# Side-chain swaps in a nanobody against an eL8/eL30/eS12/Gadd45 domain protein

A tryptophan, directly preceded by a glutamate and an aspartate, marks an acidic loop of the target, a ribosomal protein eL8/eL30/eS12/Gadd45 domain-containing protein. The binder modelled against this loop is a 126-residue nanobody. All structures and binding effects described here come from computation, and none is measured.

Target sequence: MPGNILFALSLCRKAGALVMGFDSVKDSVGKGKAQLVLCAGDLSEGTRRRVGAFCEDWVEVADLPETQFALAQISKKTTGVFAVTDPELAKLCRKNLAAQAANQKEERPCQ

Starting nanobody: QVQLQESGGGLVQAGGSLRLSCAASGGTFPNYVMAWFRQAPGKAREFAAGISLKGSRTDYEDSVKGRFTISRDNAKNTMYLQMNSLKPEDTAVYYCAASRSLRSGGIKKEEYYDYWGKGTQVTVSS

The predicted pose of the binder on its target:
């Protein structure tokens, strides 16, 4: 539960702080509302480059391990680009991403 | 979370140079937009210079353009302000500030910065 990005994103959506879709996220970044931009793990290379371009090194972009299919349980449609507009919820997302990555690394004993 | 500590301030003659440093601890430095603000005696704190997350973009207050250079070394968790051709009107307390993200054009607004250092005094004598 804690340390799960899908849980954090569901809280963002419930709070009205989750922007979903490429065009809506680009608009949110341009208006200065986006605190964190998130990209699905299976986002096309071209789309990922375009997200980086409109963020222009001013807004943090995080790449999620989850696919667009997995994220559809949050968005209720297939999209790979999200933004969190609440500063405290963005901190929660960063915390849960870091915790999720650490747990996955710990559970892979030998490579 | 992140703690900021300025250093490098002092007394210098007009026309001289100083280099300010801002060391960051307690957080991941590459994830912060960083800025220097300054507060002259009896005046509001004002933007001086700012730098994007990875340093690819910078902005300056008009009165310091061409004389001040902001830079960052994310491996050392440190931001710098090189101040050349100093003038008496540059006398101020200089504050290091950090934010995780800003909209384009917001870099100069002090209310958008979440973390602040305690400041370092720069005094330029004529």

Numbering is sequential along each chain, without an antibody numbering scheme. In the starting model, the nanobody's CDR2 loop wraps around target Asp57, with hydrogen bonds from residues 52 to 56. Target Trp58 lies against binder Val33, Ser52, Arg57 and Ile107, and pairs its backbone with that of Leu102 in CDR3. Every swap is in the binder, and each variant is built on and compared with the incumbent, the best design so far.

## Arg103Asn

Arg103Asn, in CDR3, leaves predicted affinity about level. The arginine rests against target Lys31 and Gly32, whereas the shorter asparagine reaches only Gly32. Neither the positive charge nor the Lys31 contact appears necessary here. The starting design remains the incumbent.

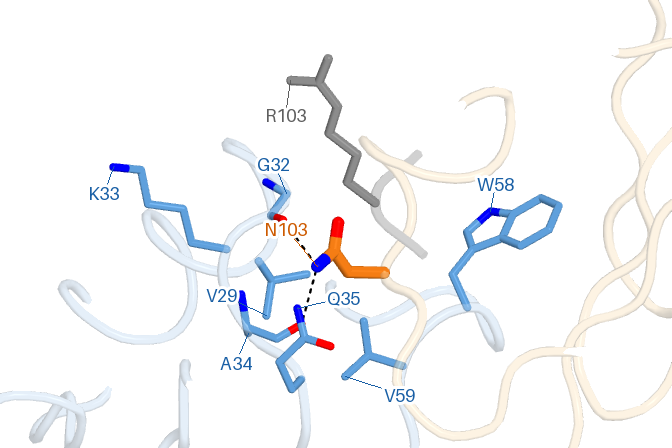
Arg103Asn near target Gly32, Lys33 and Gln35, with the old side chain gray, the new one orange and target residues blue. Only one of the repeated predictions is pictured each time, with dashes for its possible hydrogen bonds; only those that persist from model to model count as bonds in the text.

## Ser52Arg + Ser104Ala

With Ser52Arg + Ser104Ala, predicted affinity falls sharply. Ser52 in CDR2 hydrogen-bonds to target Asp57 and sits against Trp58, which Ser104 in CDR3 only grazes. The variant cannot be placed reliably on the target. Arginine may be too large for position 52 despite its complementary charge, although the two swaps are not separated.

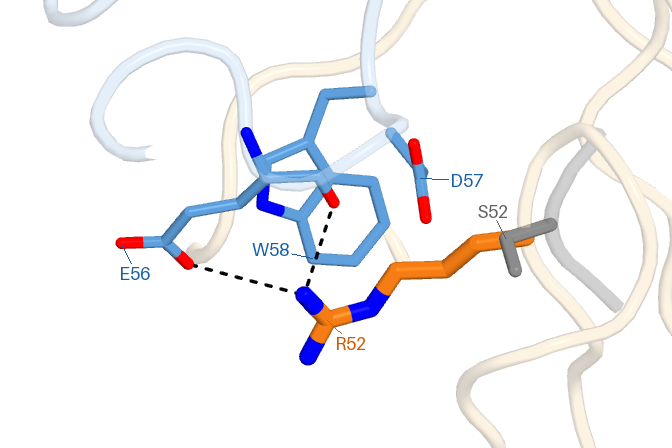
Ser52Arg beside target Glu56, Asp57 and Trp58.

## Leu53Lys

Leu53Lys is predicted to be severely damaging. This CDR2 leucine lies against target Asp57 and hydrogen-bonds to it through the backbone; with lysine, the binding mode becomes uncertain. Lysine retains the same backbone groups, so the leucine side chain probably helps seat the loop in a way that a flexible, charged one cannot.

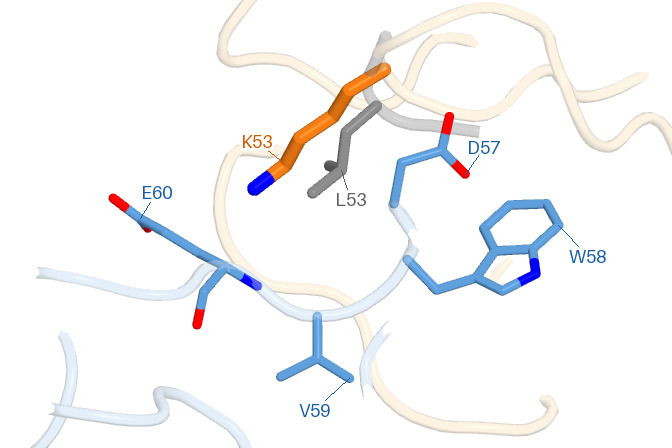
Leu53Lys with target Asp57, Trp58, Val59 and Glu60.

## Gly55Leu + Arg100Thr

Gly55Leu + Arg100Thr scores far below the incumbent. The backbone of Gly55 in CDR2 hydrogen-bonds to target Asp57, while Arg100 in CDR3 sits near the like-charged target Arg94. No dependable complex emerges, even with that possible repulsion removed. Glycine permits turns that strain other residues, making its loss a plausible but unproven cause.

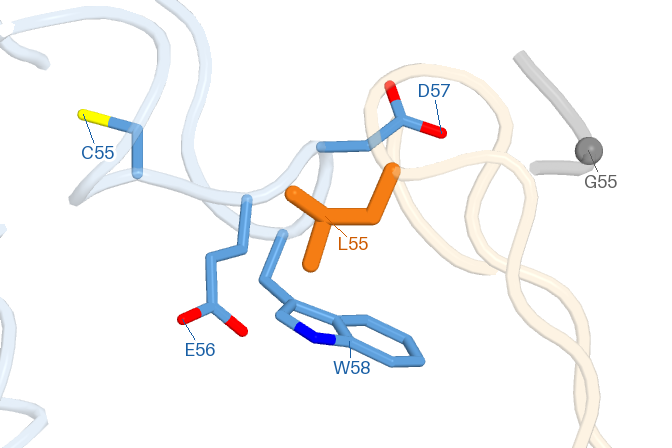
Gly55Leu, laid onto the incumbent's pose, near target Glu56, Asp57 and Trp58.

## Ser104Arg + Ile107Val

Ser104Arg + Ile107Val, both in CDR3, is predicted to boost binding. Where serine merely brushes target Trp58, arginine forms a salt bridge with target Glu56. Valine keeps the isoleucine's hydrophobic contact with Trp58. The new charge pair suits this acidic loop and is the likelier source of the gain, but neither swap is tested alone. Both pass into the new incumbent.

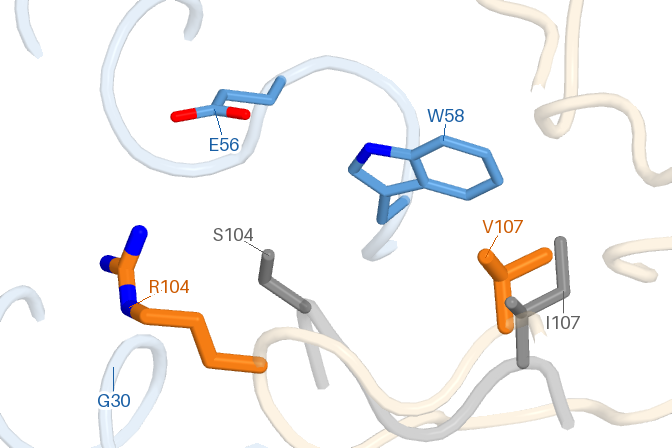
Ser104Arg + Ile107Val with target Gly30, Glu56 and Trp58.

## Arg103Asp

Predicted affinity falls with Arg103Asp. The incumbent's arginine touches target Gly32, and the aspartate variant has no well-defined placement. Since the similarly sized asparagine is tolerated in the starting design, negative charge is the more likely problem, perhaps because the target's site is already acidic.

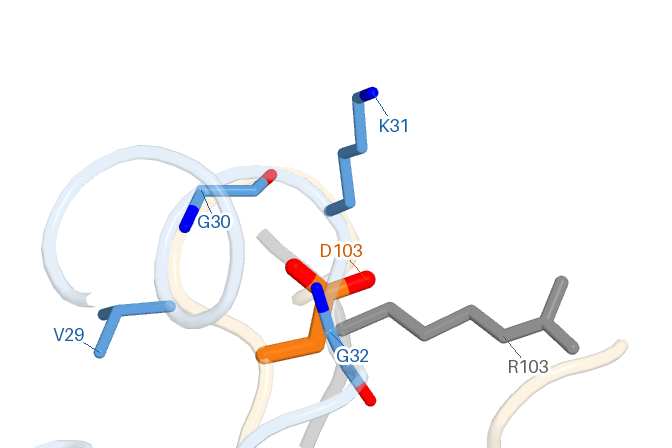
Arg103Asp near target Val29, Gly30, Lys31 and Gly32.

## Lys54Val

Lys54Val, in CDR2, comes out behind in the prediction. Valine preserves both the backbone hydrogen bond to target Asp57 and the packing against it, so the contacts do not explain the drop. Lysine may offer general electrostatic attraction, or a β-branched residue may fit the turn less well.

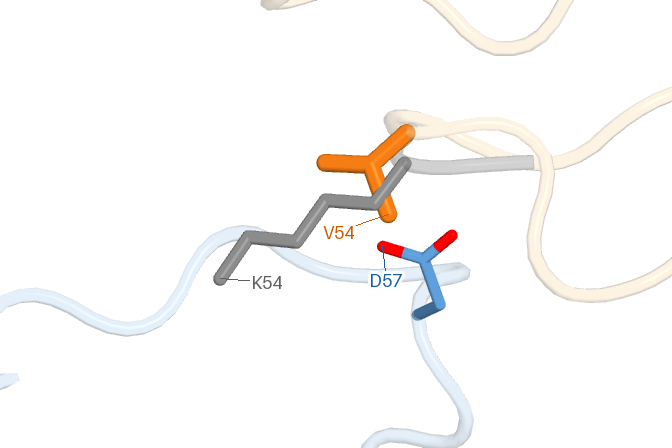
Lys54Val next to target Asp57.

## Ser56Asn + Arg103Leu

Ser56Asn + Arg103Leu is predicted to diminish binding. Ser56 in CDR2 hydrogen-bonds to target Asp57 through both backbone and hydroxyl. Asparagine keeps the backbone bond, but its side chain only leans on the aspartate. Leu103 touches target Gly32 as arginine does. The missing hydroxyl bond is the clearest change, though the leucine may also contribute.

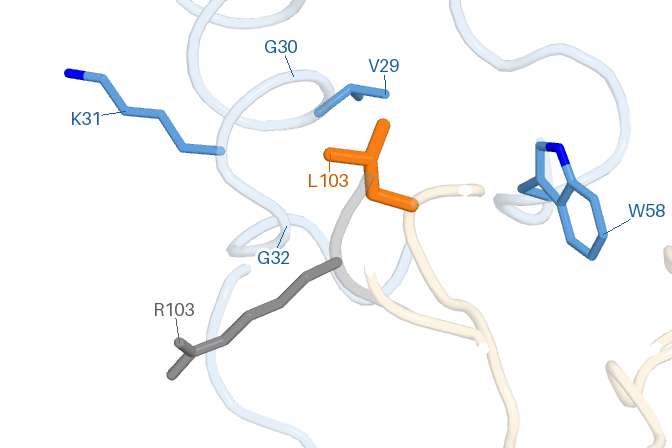
Arg103Leu near target Val29, Gly30, Lys31, Gly32 and Trp58.

## Ser52Glu + Arg100Phe

Ser52Glu + Arg100Phe comes out far behind in the prediction. It removes the serine that bonds to target Asp57 and the arginine that rests against target Arg94, and the model finds no convincing arrangement. Glutamate would bring a negative charge up to Asp57. Both larger residues tried at 52 accompany steep drops, suggesting limited room, but each comes with a second swap.

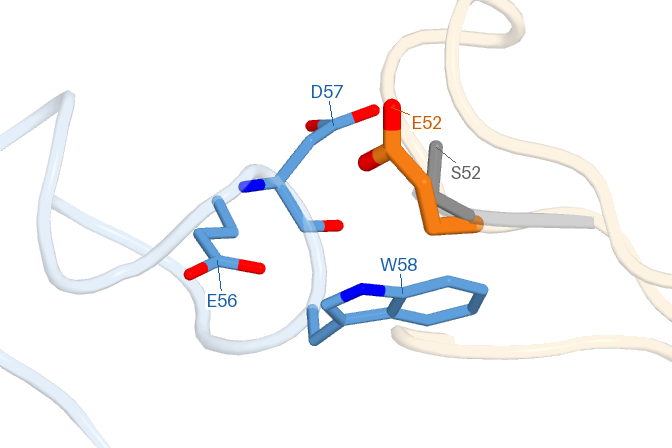
Ser52Glu, laid onto the incumbent's pose, beside target Glu56, Asp57 and Trp58.

## Leu53Phe + Arg57Tyr

Predicted affinity falls steeply for Leu53Phe + Arg57Tyr, both in CDR2. In the incumbent, Leu53 lies along the target from Asp57 to Glu60. Binder Arg57 hydrogen-bonds to the backbone of target Glu56 and flanks Trp58. With the two aromatic rings, the docking is unresolved. Position 53 may need leucine's particular shape, consistent with the lysine result, but losing the arginine could matter as much.

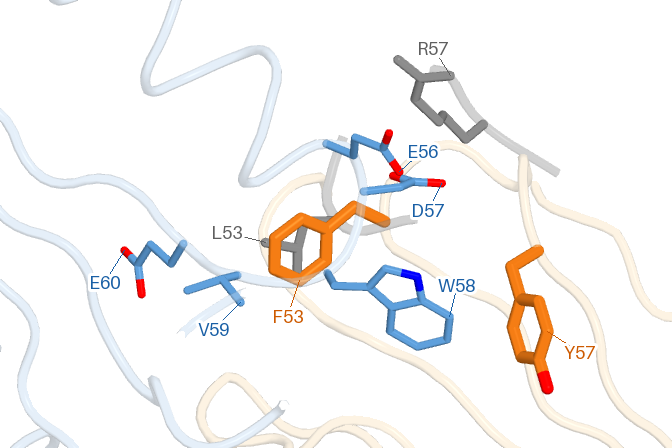
Leu53Phe + Arg57Tyr along target Glu56 to Glu60.

## Ile51Lys + Tyr112Glu

Ile51Lys + Tyr112Glu is predicted to be advantageous. Position 51 in CDR2 only skims target Trp58 with either side chain, and position 112 in CDR3 makes no lasting contact before or after.

The differences appear elsewhere. Binder Arg100 gains a salt bridge with target Glu60, and Ser101 gains hydrogen bonds to the backbone of target Gln35 and Glu60, while Leu53 gives up a backbone bond to Asp57. The swaps may act indirectly by adjusting how the loops sit, with their separate shares unknown. The variant becomes the incumbent.

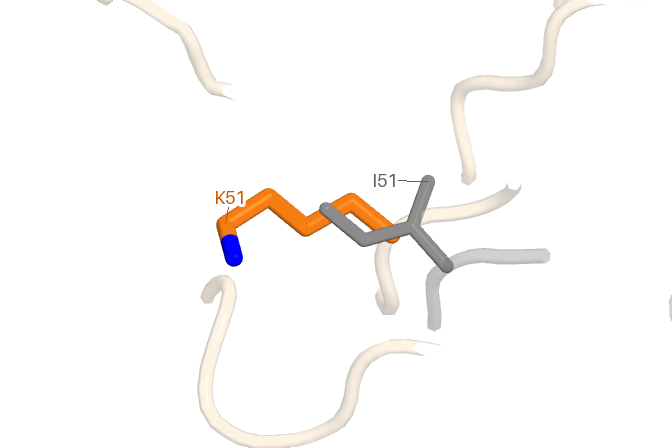
Ile51Lys, with no target residue close enough to be drawn.

## Ser101Trp + Arg103Thr

Ser101Trp + Arg103Thr, in CDR3, is predicted to diminish binding greatly. The serine bonds to the backbone of target Gln35 and Glu60, and the arginine now extends over target Gly32, Lys33 and Gln35. The variant settles into no credible position. Tryptophan lacks the hydroxyl and probably crowds this spot, although threonine's effect cannot be excluded.

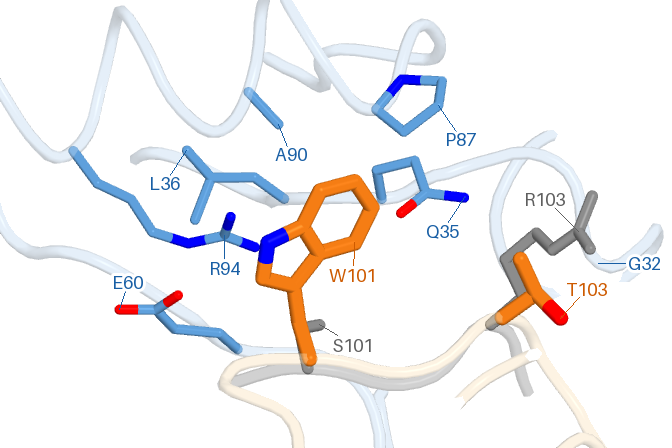
Ser101Trp + Arg103Thr, laid onto the incumbent's pose, near target Gly32, Gln35, Glu60 and Arg94.

## Gly55Asp

Gly55Asp scores far below the incumbent. The glycine backbone bonds to target Asp57, and with aspartate the complex is no longer modelled with confidence. This single swap shows that position 55 is sensitive in its own right. Any side chain may distort the turn, as is possible with leucine too, and a carboxylate would also repel Asp57.

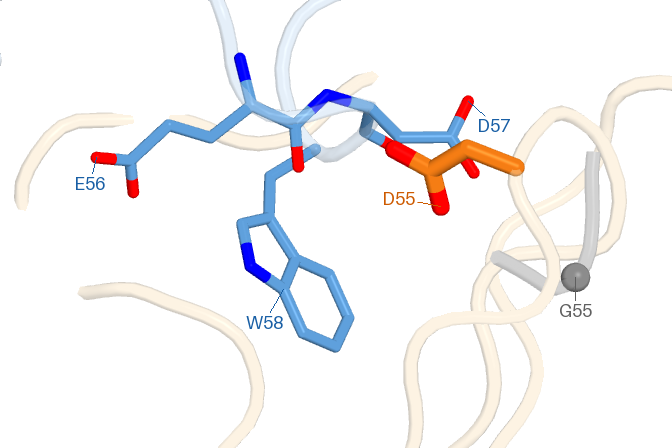
Gly55Asp, laid onto the incumbent's pose, near target Glu56, Asp57 and Trp58.

## Val33Ile

Val33Ile, in CDR1, causes a large fall in predicted affinity. The valine sits against target Trp58, and the isoleucine variant lacks a trustworthy bound arrangement. The side chains differ by just one methylene group, which suggests that the space around the indole ring is already filled.

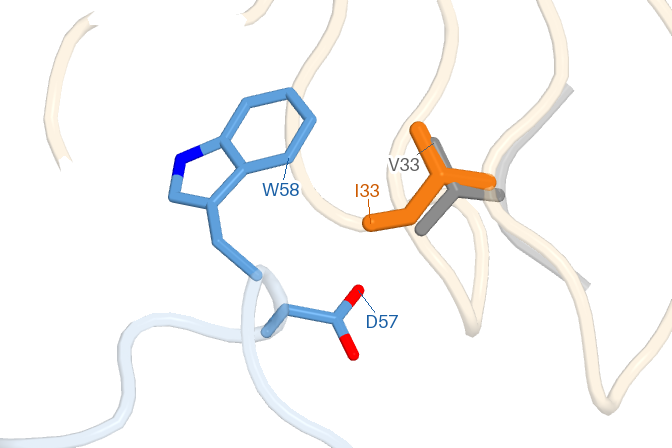
Val33Ile beside target Asp57 and Trp58.

## Gly55Ser + Arg104Glu

Gly55Ser + Arg104Glu is predicted to be highly damaging. Gly55 bonds to target Asp57, while Arg104 pairs with target Glu56, bonds to the backbone of target Phe54 and touches Val29. The variant's orientation on the target is uncertain. Either swap could be responsible: serine may strain the glycine turn, and glutamate would replace attraction to Glu56 with repulsion.

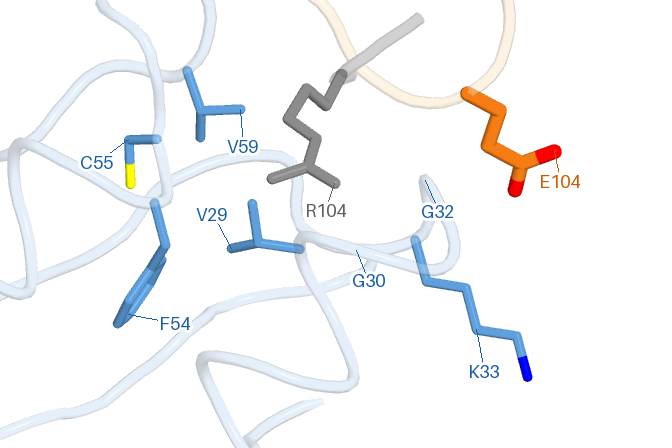
Arg104Glu, laid onto the incumbent's pose, near target Val29, Phe54 and Cys55.

## Leu102Val

With Leu102Val, in CDR3, predicted affinity rises sharply. Valine keeps leucine's backbone-to-backbone hydrogen bond with target Trp58, and neighbouring Arg103 gains contact with target Ala34. That small change hardly explains the size of the gain. Valine's preference for extended backbone conformations may steady the strand-like pairing, or its smaller size may let CDR3 sit closer. This variant takes over as the incumbent.

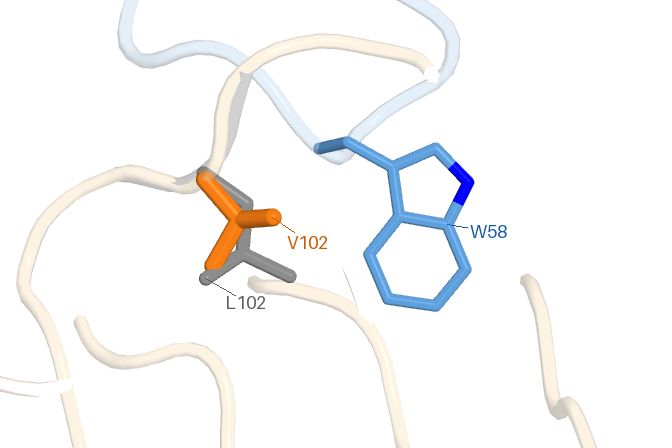
Leu102Val against target Trp58.

## Arg104Trp

Arg104Trp comes out far behind in the prediction. The arginine reaches target Val29, Phe54 and Glu56, whereas the tryptophan variant yields no reliable complex. A rigid, neutral indole cannot form the Glu56 salt bridge and may not fit. The result supports a preference for a long, positively charged side chain here, in line with the serine and glutamate comparisons.

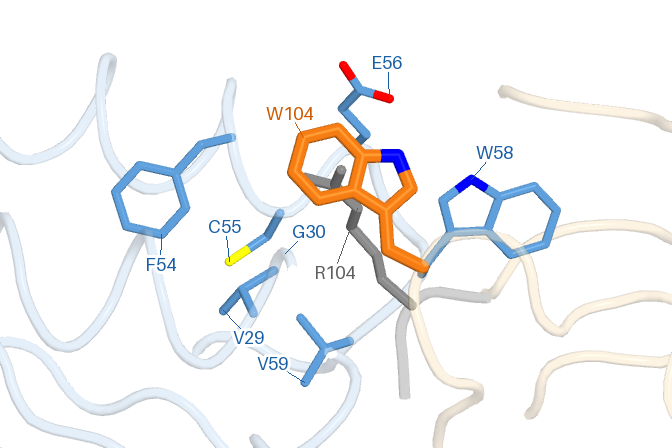
Arg104Trp among target Val29, Phe54, Glu56 and Trp58.

## The resulting design

The best design carries Ile51Lys + Leu102Val + Ser104Arg + Ile107Val + Tyr112Glu. It scores far above the starting nanobody in the prediction, and its interface is modelled with confidence.

Final nanobody: QVQLQESGGGLVQAGGSLRLSCAASGGTFPNYVMAWFRQAPGKAREFAAGKSLKGSRTDYEDSVKGRFTISRDNAKNTMYLQMNSLKPEDTAVYYCAASRSVRRGGVKKEEEYDYWGKGTQVTVSS

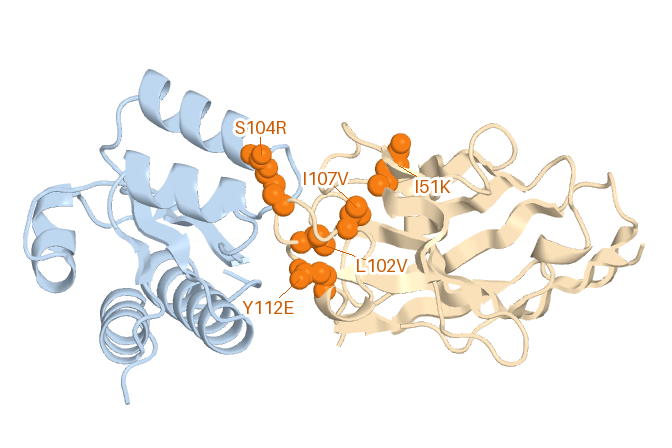
The whole final complex, with the target pale blue, the binder pale orange and the side chains that differ from the start as orange spheres.

## What the predictions favor

Target Asp57 and Trp58 form the centre of the modelled interface. Around Asp57, the predictions favor the original CDR2 turn, with leucine at binder position 53, lysine at 54 and glycine at 55. Small hydroxyl side chains at 52 and 56 also appear preferred, although that evidence comes from paired swaps.

Around Trp58, the predictions favor compact hydrophobic residues. Valine is strongly preferred to isoleucine at binder position 33 and to leucine at 102, where the backbone pairs with the target. Valine also serves at 107.

At the edges, the favored design matches charges: binder Arg104 with target Glu56, binder Arg100 with target Glu60, and the untested binder Asp114 with target Lys91. Binder Ser101 and Arg57 add hydrogen bonds to the target backbone. Position 103 accepts asparagine in the starting design, and Lys51 and Glu112 are favored as a pair despite making almost no contact.

The predictions argue against extra bulk at binder position 33 and probably at 52 and 101, a side chain at 55, lysine at 53, tryptophan at 104, and new negative charge facing the target's acidic loop.